Binding of a 90-residue minibinder to Cas2

The target is the CRISPR-associated endoribonuclease Cas2 from Campylobacterales.

Target sequence: MKILLTYDISNTKSRTKVATLLEGYGYRVNFSVFELDIKKHKLDELIKSIEEFCDKNDSIRIYAFSADTIAKSYDLNPKRPNPFEKKSLYVN

Starting binder: GARIDVFDVSDPEDARRAARSLLEFAERRRPDYDFSDPNDPDNPFGRLMEYMAAQFRKALEGDEDVDVSPYDPNMPVVRLFRAMIEAIRQ

Here is the predicted structure of the unmutated complex.
């Protein structure tokens, strides 16, 4: 499951601990934004670990993407098939 | 406990809520962004977010003049932003 995870954590020590934890799970886009490719049960474990560093005024936002939604976003499939491309397939 | 919001971007209504949430996040100017002001020419993520925020607004308004071509679609975060725009338009 692909996710974009953002956080808004006020305490600097807590924020640093969360960032360090997230670097073990995925790609850091910037200080407060991470992209993860993670299984549901691992995400649940990660969320519990993050909550231990946070207080009631902190927030975490998780944007979950389906493979189908991501595939549509590429827009690399031609809407009008090209006969030249079929000839390329025959060469392979 | 922190407040935790989870958005399923595959659902168009949830994708719209997700885009508004991400716009709110992007518009905050927090000291915890350590690579400077989003208007700083040496801050490539800040400029990306400002540009994409404008595209999210267009998509939410139903404007067909959404243009993501300035950014490489092979960048992981750009793929996710494009996926959100496409889901909003469903």
């Amino acid at each position: 499951m692909k996710i974009l995870l953002t956080y808004d954590i006020s305490n600097t020590k807590s924020r640093t601990k969360v960032a360090t934890l997230l670097e073990g799970y995925g790609y850091r886009v910037n200080f407060s934004v991470f992209e993860l490719d993670i299984k549901k049960h691992k995400l649940d474990e990660l969320i519990k670990s993050i909550e231990e560093f946070c207080d009631k005024n902190d927030s975490i936002r998780i944007y979950a993407f389906s493979a189908d939604t991501i595939a549509k976003s590429y827009d690399l499939n031609p809407k009008r098939p090209n006969p030249f491309e079929k000839k390329s397939l025959y060469v392979n | 406990g922190a407040r935790i919001d989870v958005f399923d971007v595959s659902d168009p209504e949830d994708a719209r809520r997700a885009a508004r949430s991400l716009l709110e996040f992007a518009e905050r100017r927090r000291p915890d962004y350590d690579f400077s002001d989003p208007n700083d020419p040496d801050n490539p993520f800040g400029r990306l977010m400002e540009y994409m925020a404008a595209q999210f607004r267009k998509a939410l308004e139903g404007d067909e003049d959404v243009d993501v071509s300035p950014y490489d679609p092979n960048m992981p975060v750009v793929r996710l932003f494009r996926a959100m725009i496409e889901a909003i338009r469903q």

The site centres on the target strand running from D58 to F65, with the adjoining sheet and flanking helices. The binder's first strand pairs with it through backbone hydrogen bonds. Binder helix 1 lies by target R61 and Y63, helix 2 by target V29 and V33, and helix 3 by target L4, F65 and I70.

All structures and effects on binding here are a model's predictions, not measurements. Each mutant is made from the parent, the best design so far, and compared with it. Mutations are always in the binder.

(1) Adding A2N/S10T should make binding weaker. Binder A2, just before the strand, fits against target C54, D58 and I60, whereas the larger, polar asparagine finds no lasting partner. Loop residue S10 only grazes the target, and threonine loses even that. Binder R3 also loses its backbone bond to target D58, which suggests that the end of the paired strand frays. The starting design remains the parent.

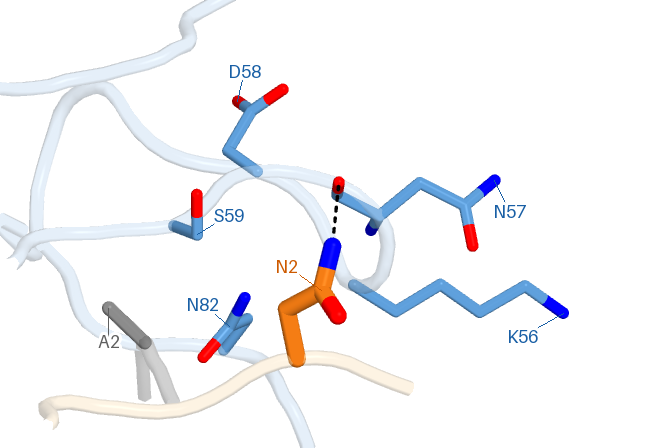
A2N near target K56, N57, D58 and S59, with the old binder laid onto the new pose; in close-ups the old side chain is gray, the new one orange and target residues blue. Dashes in these pictures mark polar contacts in a single prediction; the text follows the consensus of the predictions, so the two can differ.

(2) With A18L/E24D included, the binder is predicted to fall far short of the parent. In helix 1, A18 rests against target Y63 and E24 forms a salt bridge with target R61. Leucine may crowd the tyrosine, and the shorter aspartate may not reach the arginine. The mutant has no reliable placement on the target, so neither idea can be checked.

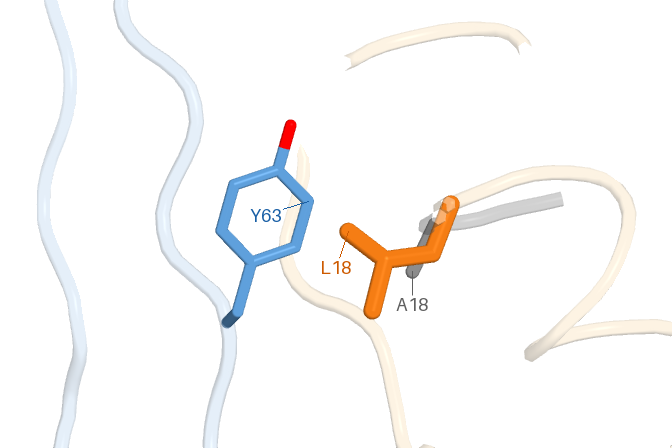
A18L beside target Y63.

(3) The binder carrying F35L/F45Y roughly matches the parent in predicted binding. Loop residue F35 lies against target F31, a contact that leucine gives up. In helix 2, F45 covers target V29, N30 and V33, while tyrosine retains only V29. Binder F81 meanwhile reaches target L4. This edge of the interface seems tolerant, but without a gain the parent stays.

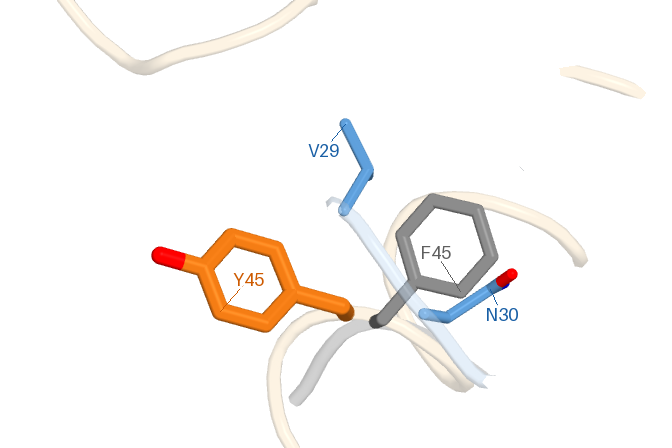
F45Y with target V29 and N30, the old binder laid onto the new pose.

(4) All told, the V77T/R82E mutant is expected to bind much as the parent does. In helix 3, position 77 trades a nonpolar contact with target V29 for a hydrogen bond to target E35. Position 82 trades a hydrogen bond to the backbone of target S73 for a salt bridge with target R80. The exchanges may roughly balance, and neither is kept.

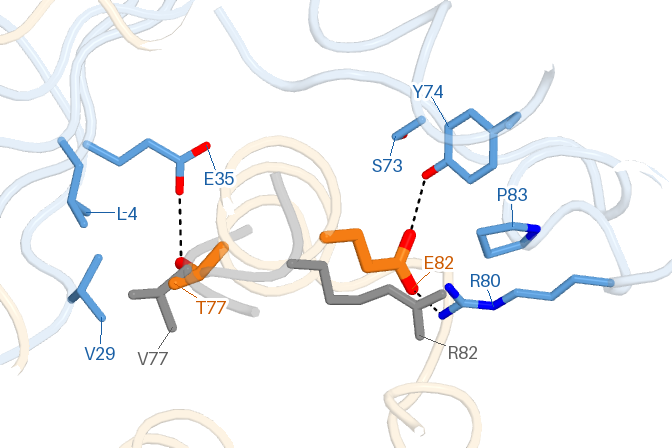
V77T and R82E among target V29, E35, S73 and R80.

(5) The prediction for A18L/L80W is much poorer binding. Binder L80, in helix 3, nests among target K2, L4, E35, F65 and I70, where tryptophan may be too large. No dependable complex emerges, however, and A18L, beside target Y63, also occurs in mutant 2, which fares similarly. The leucine at 18 could therefore explain the loss without the tryptophan.

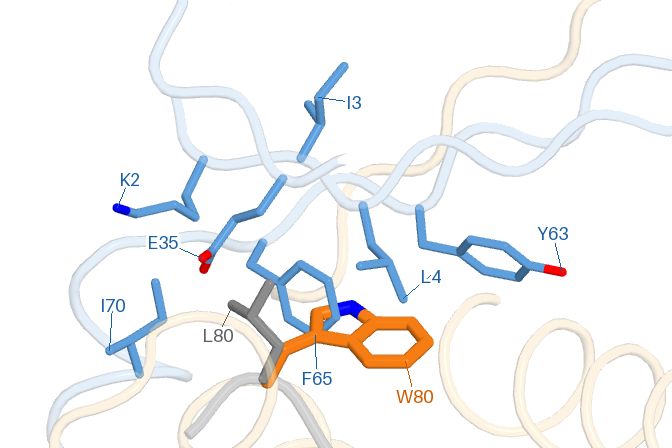
L80W among target K2, L4, E35, F65 and I70, the mutant laid onto the parent's pose.

(6) For V6I/Q90M, computed binding is essentially flat. Strand residue V6 touches target I62, and isoleucine, also β-branched and well suited to a strand, does the same. Terminal Q90 only brushes target K72, so little is lost when methionine makes no stable contact. Binder F35 leaves target F31, as it also does in mutant 4, at no evident cost. The parent is unchanged.

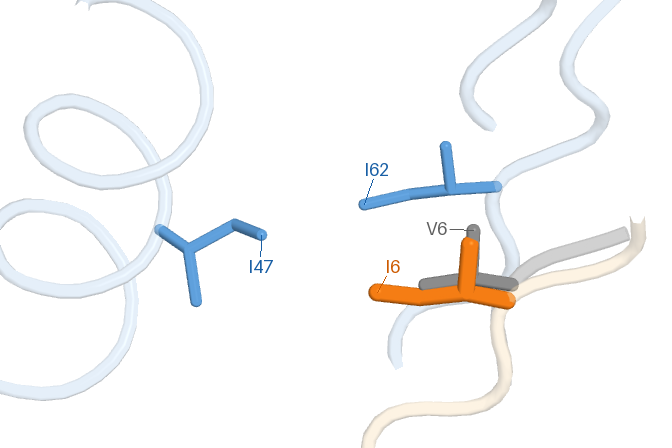
V6I with target I47 and I62.

(7) Introducing F25I/A83R should weaken binding greatly. The F25 ring in helix 1 spans target T6, S32 and V33; isoleucine keeps T6 and touches R61 instead of the other two. A83 in helix 3 tucks against target F65, T69 and I70, but arginine reaches only T69. The binder shifts, and its L22 loses a backbone bond to target Y63. A lost ring and a long, charged side chain in a snug space are both plausible causes.

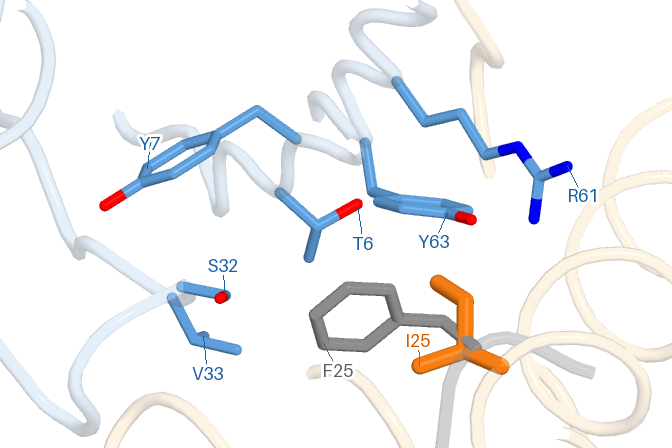
F25I near target T6, S32, V33 and R61.

(8) As long as S10P/F35Y is present, the binder is expected to underperform the parent. Proline at loop position 10 skims target A64, S66 and T69 just as serine does, while tyrosine at 35 loses target F31. Other mutants shed that contact harmlessly, so the contacts do not explain the decline. Proline might constrain the loop that follows the strand.

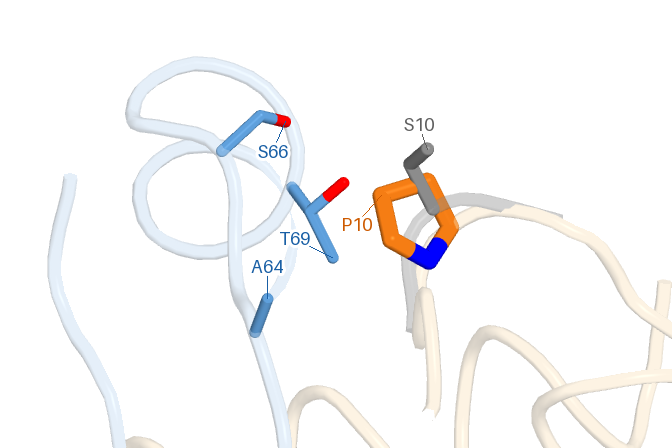
S10P near target A64, S66 and T69.

(9) Carrying R3V/D5F, the binder trails the parent by a wide margin in predicted binding. Both positions lie in the pairing strand, where R3 makes backbone bonds to target D58 and I60, and D5 to target I60 and I62. Valine and phenylalanine could in principle make the same bonds, yet the mutant cannot be placed with confidence. Replacing two charged side chains with nonpolar ones may favor another arrangement of the strand.

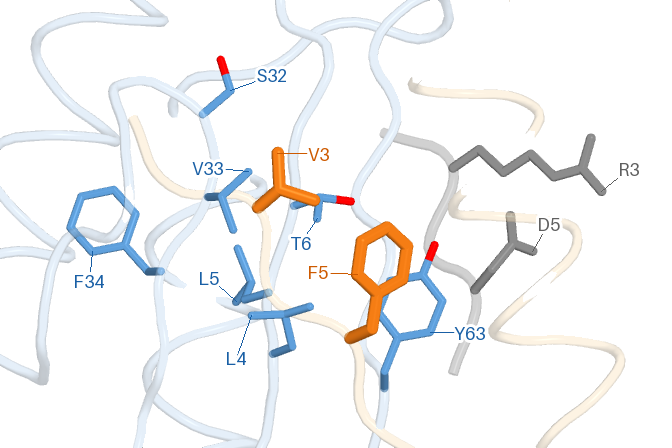
R3V and D5F with target L4, T6, V33 and Y63, the mutant laid onto the parent's pose.

(10) Overall, the L22N/E86K mutant is modelled to bind more weakly. L22 in helix 1 lies against target Y63, and asparagine replaces this nonpolar contact with hydrogen bonds to target R61 and Y63. E86 in helix 3 touches target K72 and S73, but lysine disengages, perhaps repelled by K72. The binder shifts and its S21 leaves the tyrosine. The new hydrogen bonds apparently do not repay these losses.

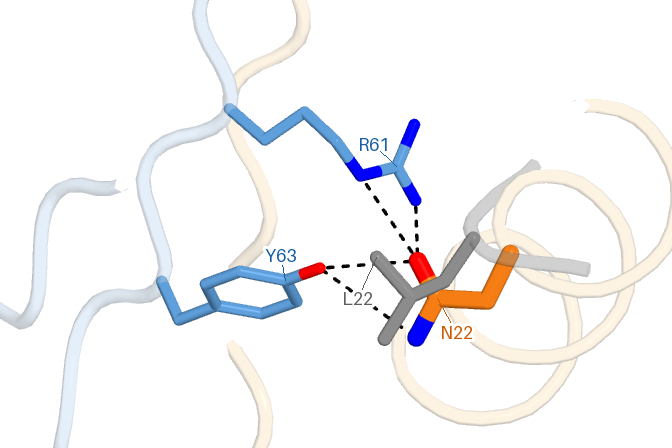
L22N with target R61 and Y63, the old binder laid onto the new pose.

(11) F35L/L80A comes down to poorer predicted binding. Leucine at loop position 35 leaves target F31 and only grazes N30. Alanine at 80 keeps target F65 but cannot reach K2, L4, E35 or I70. Because F35L is tolerated in mutant 3, the space left unfilled beneath helix 3 is the likelier cause.

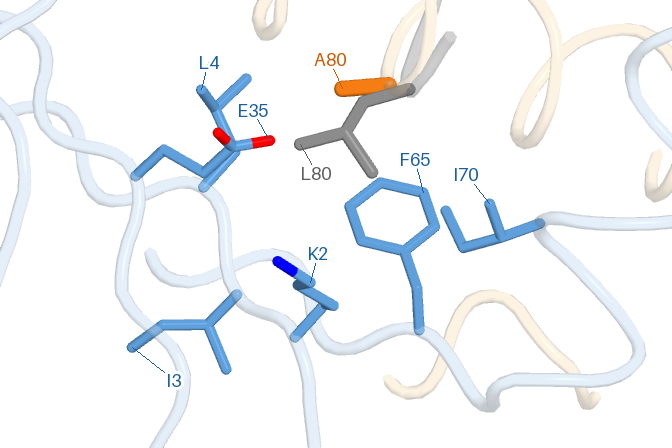
L80A facing target K2, L4, E35, F65 and I70.

(12) The forecast for F7G/E24Q is that binding drops sharply. Strand residue F7 makes backbone bonds to target I62 and A64 and sets its ring against Y63. Glycine removes the ring and makes the strand more flexible, while glutamine at 24 removes the charge paired with target R61. No credible binding geometry remains to show which matters more.

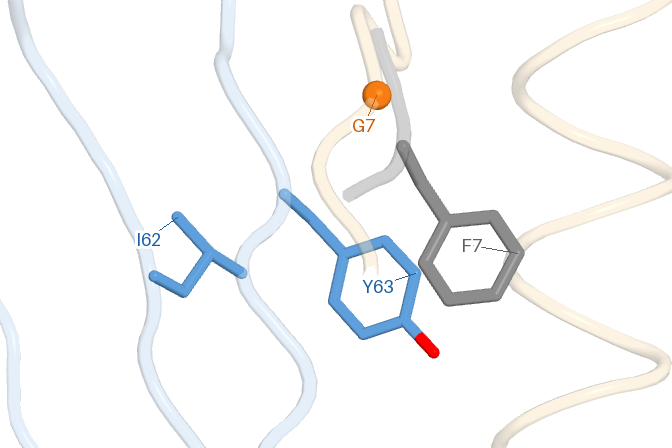
F7G by target I62 and Y63.

(13) Adding F7L/V77W should make binding far weaker. Leucine preserves the backbone bonds of position 7 and its contact with target Y63, and tryptophan at 77 exchanges target V29 for L4 and V33. Elsewhere, binder S21 and L22 each lose an interaction with that tyrosine, and binder V9 leaves the side of target A64. Either the smaller strand residue or the bulky ring may unsettle the fit, and a new salt bridge from binder D5 to target R61 does not rescue it.

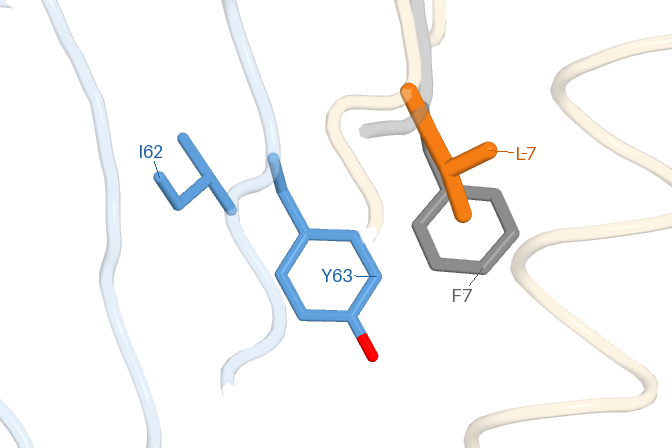
F7L by target I62 and Y63.

(14) With I4S/S21A in place, the binder is expected to lag far behind the parent. Strand residue I4 lies against target E51 and I60, and S21 in helix 1 hydrogen-bonds to target Y63. Serine at 4 gives up nonpolar bulk, and alanine at 21 gives up the hydroxyl. The mutant's placement is too uncertain to separate the two effects.

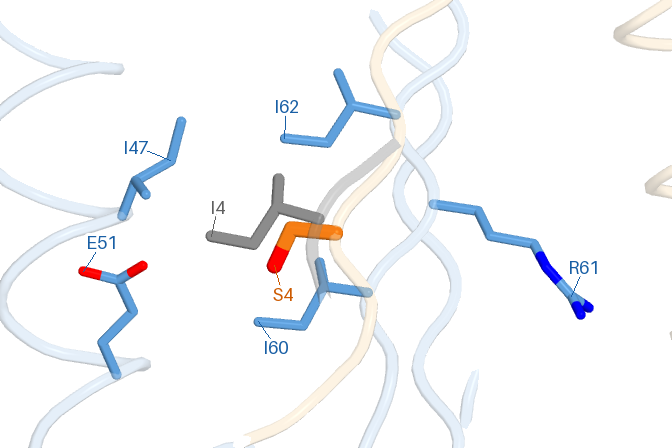
I4S near target I47, E51, I60 and I62, the mutant laid onto the parent's pose.

(15) This binder, carrying F45I/L80A, greatly underperforms the parent in modelled binding. Isoleucine at 45 keeps target V29 and N30 but loses V33, and alanine at 80 again holds only target F65. Further along helix 3, R82 loses its bond to target S73 and A83 leaves target I70. The decline exceeds that of mutant 11, suggesting that shrinking position 45 compounds the loss at 80.

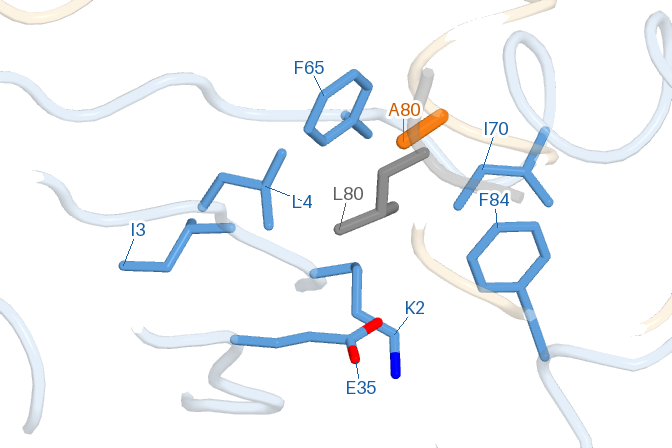
L80A with target K2, L4, E35, F65 and I70.

(16) All told, the R28I/R30Y mutant is predicted to bind much more weakly. R28 in helix 1 and R30 in the following loop each form a salt bridge with target D8. Their replacements scarcely meet the target, the binder shifts, and helix 3 loses contacts with target I70 and S73. Although the like-charge pairing of binder R28 with target R61 is removed, the attraction to D8 appears to be worth more.

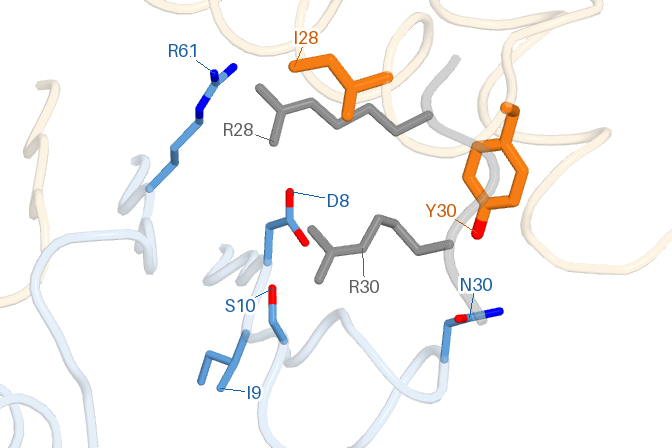
R28I and R30Y near target D8, N30 and R61.

(17) The computed verdict on I4L/M84R is much poorer binding. Leucine remains nonpolar but changes the branching that strand position 4 presents to target E51 and I60. M84 in helix 3 lies against target Y63 and F65, where arginine would bring a charge into an aromatic patch. That seems the harsher change, though the lack of a trustworthy complex leaves the question open.

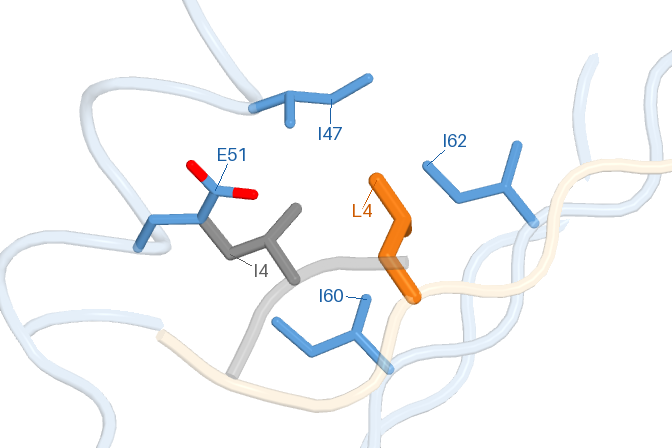
I4L near target I47, E51, I60 and I62.

(18) For R29Q/R79L, predicted binding is up. R79 in helix 3 touches target Y74 but sits close to the like charge of target K2. Leucine removes that repulsion, keeps Y74 and adds target I70 and S73. Loop position 29 goes from no lasting contact to a glancing one with target S32, so R79L is the likelier contributor, though it is not tested alone. Binder I4 also gains target I47, and V77 a backbone bond to target E35. This mutant becomes the parent.

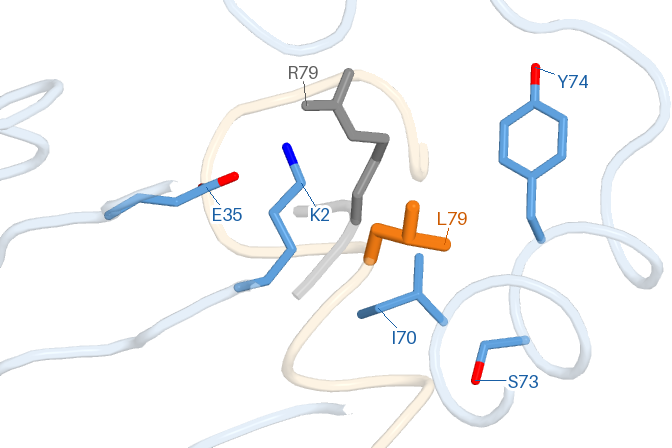
R79L among target K2, I70, S73 and Y74.

(19) Adding A18G/M75R to the new parent should make binding tighter. Position 18 exchanges its methyl contact with target Y63 for a backbone hydrogen bond to it, while loop position 75 has no persistent partner as either residue. Binder S21 switches from target Y63 to R61, binder F7 gains contact with R61, and binder A2 gains a backbone bond to target D55. Glycine may let helix 1 settle closer, consistent with the poor showing of both A18L mutants, although an indirect effect of M75R cannot be excluded. Both mutations are kept.

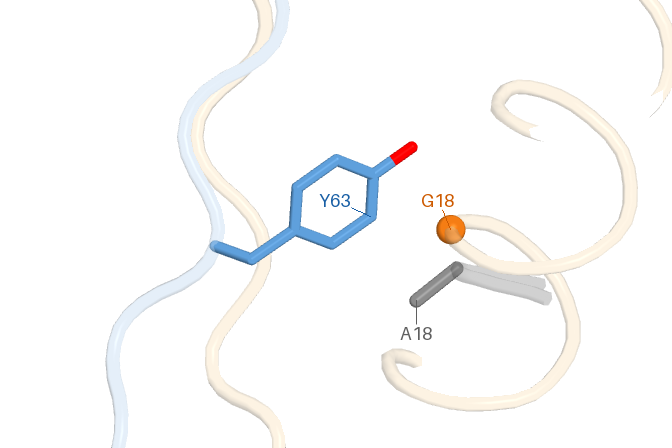
A18G beside target Y63.

The best design overall is mutant 19, which carries A18G/R29Q/M75R/R79L. It is predicted to bind better than the starting design, with a confidently modelled interface.

Final binder: GARIDVFDVSDPEDARRGARSLLEFAERQRPDYDFSDPNDPDNPFGRLMEYMAAQFRKALEGDEDVDVSPYDPNRPVVLLFRAMIEAIRQ

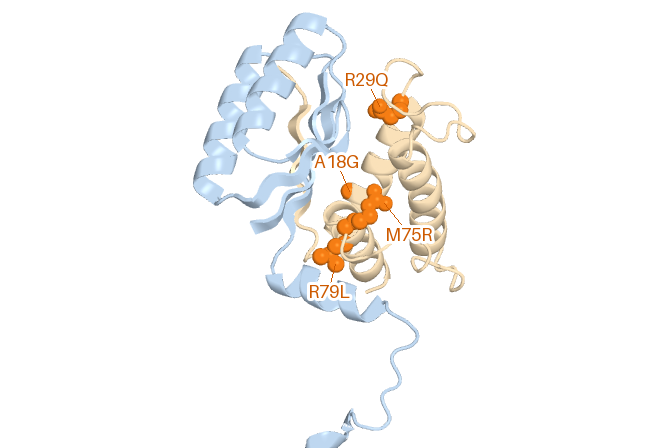
The final complex, with the target pale blue, the binder pale orange and side chains that differ from the start as orange spheres.

Since the mutations come in pairs, the preferences of single positions are inferences. The predictions favor a binder strand paired with target D58 to A64, with a small A2 leading in, the charged R3 and D5 retained, isoleucine at 4, valine or isoleucine at 6 and phenylalanine at 7. Around target Y63 they favor a very small residue at binder position 18 and nonpolar side chains at 22 and 84, with the ring of binder F25 on the neighbouring sheet.

On helix 3, the preferred pattern is leucine at 79 and 80 and a small residue at 83, covering target L4, F65, I70 and Y74. Charges are favored where they have opposite partners: binder E24 with target R61, and the arginines at 28 and 30 that meet target D8 in the starting design. An aromatic residue suits position 45, while 35, 82 and 90 appear more forgiving.

The predictions disfavor bulk at 18, a cavity at 80, charged side chains against target F65, a positive charge beside target K2, and changes that loosen the strand pairing.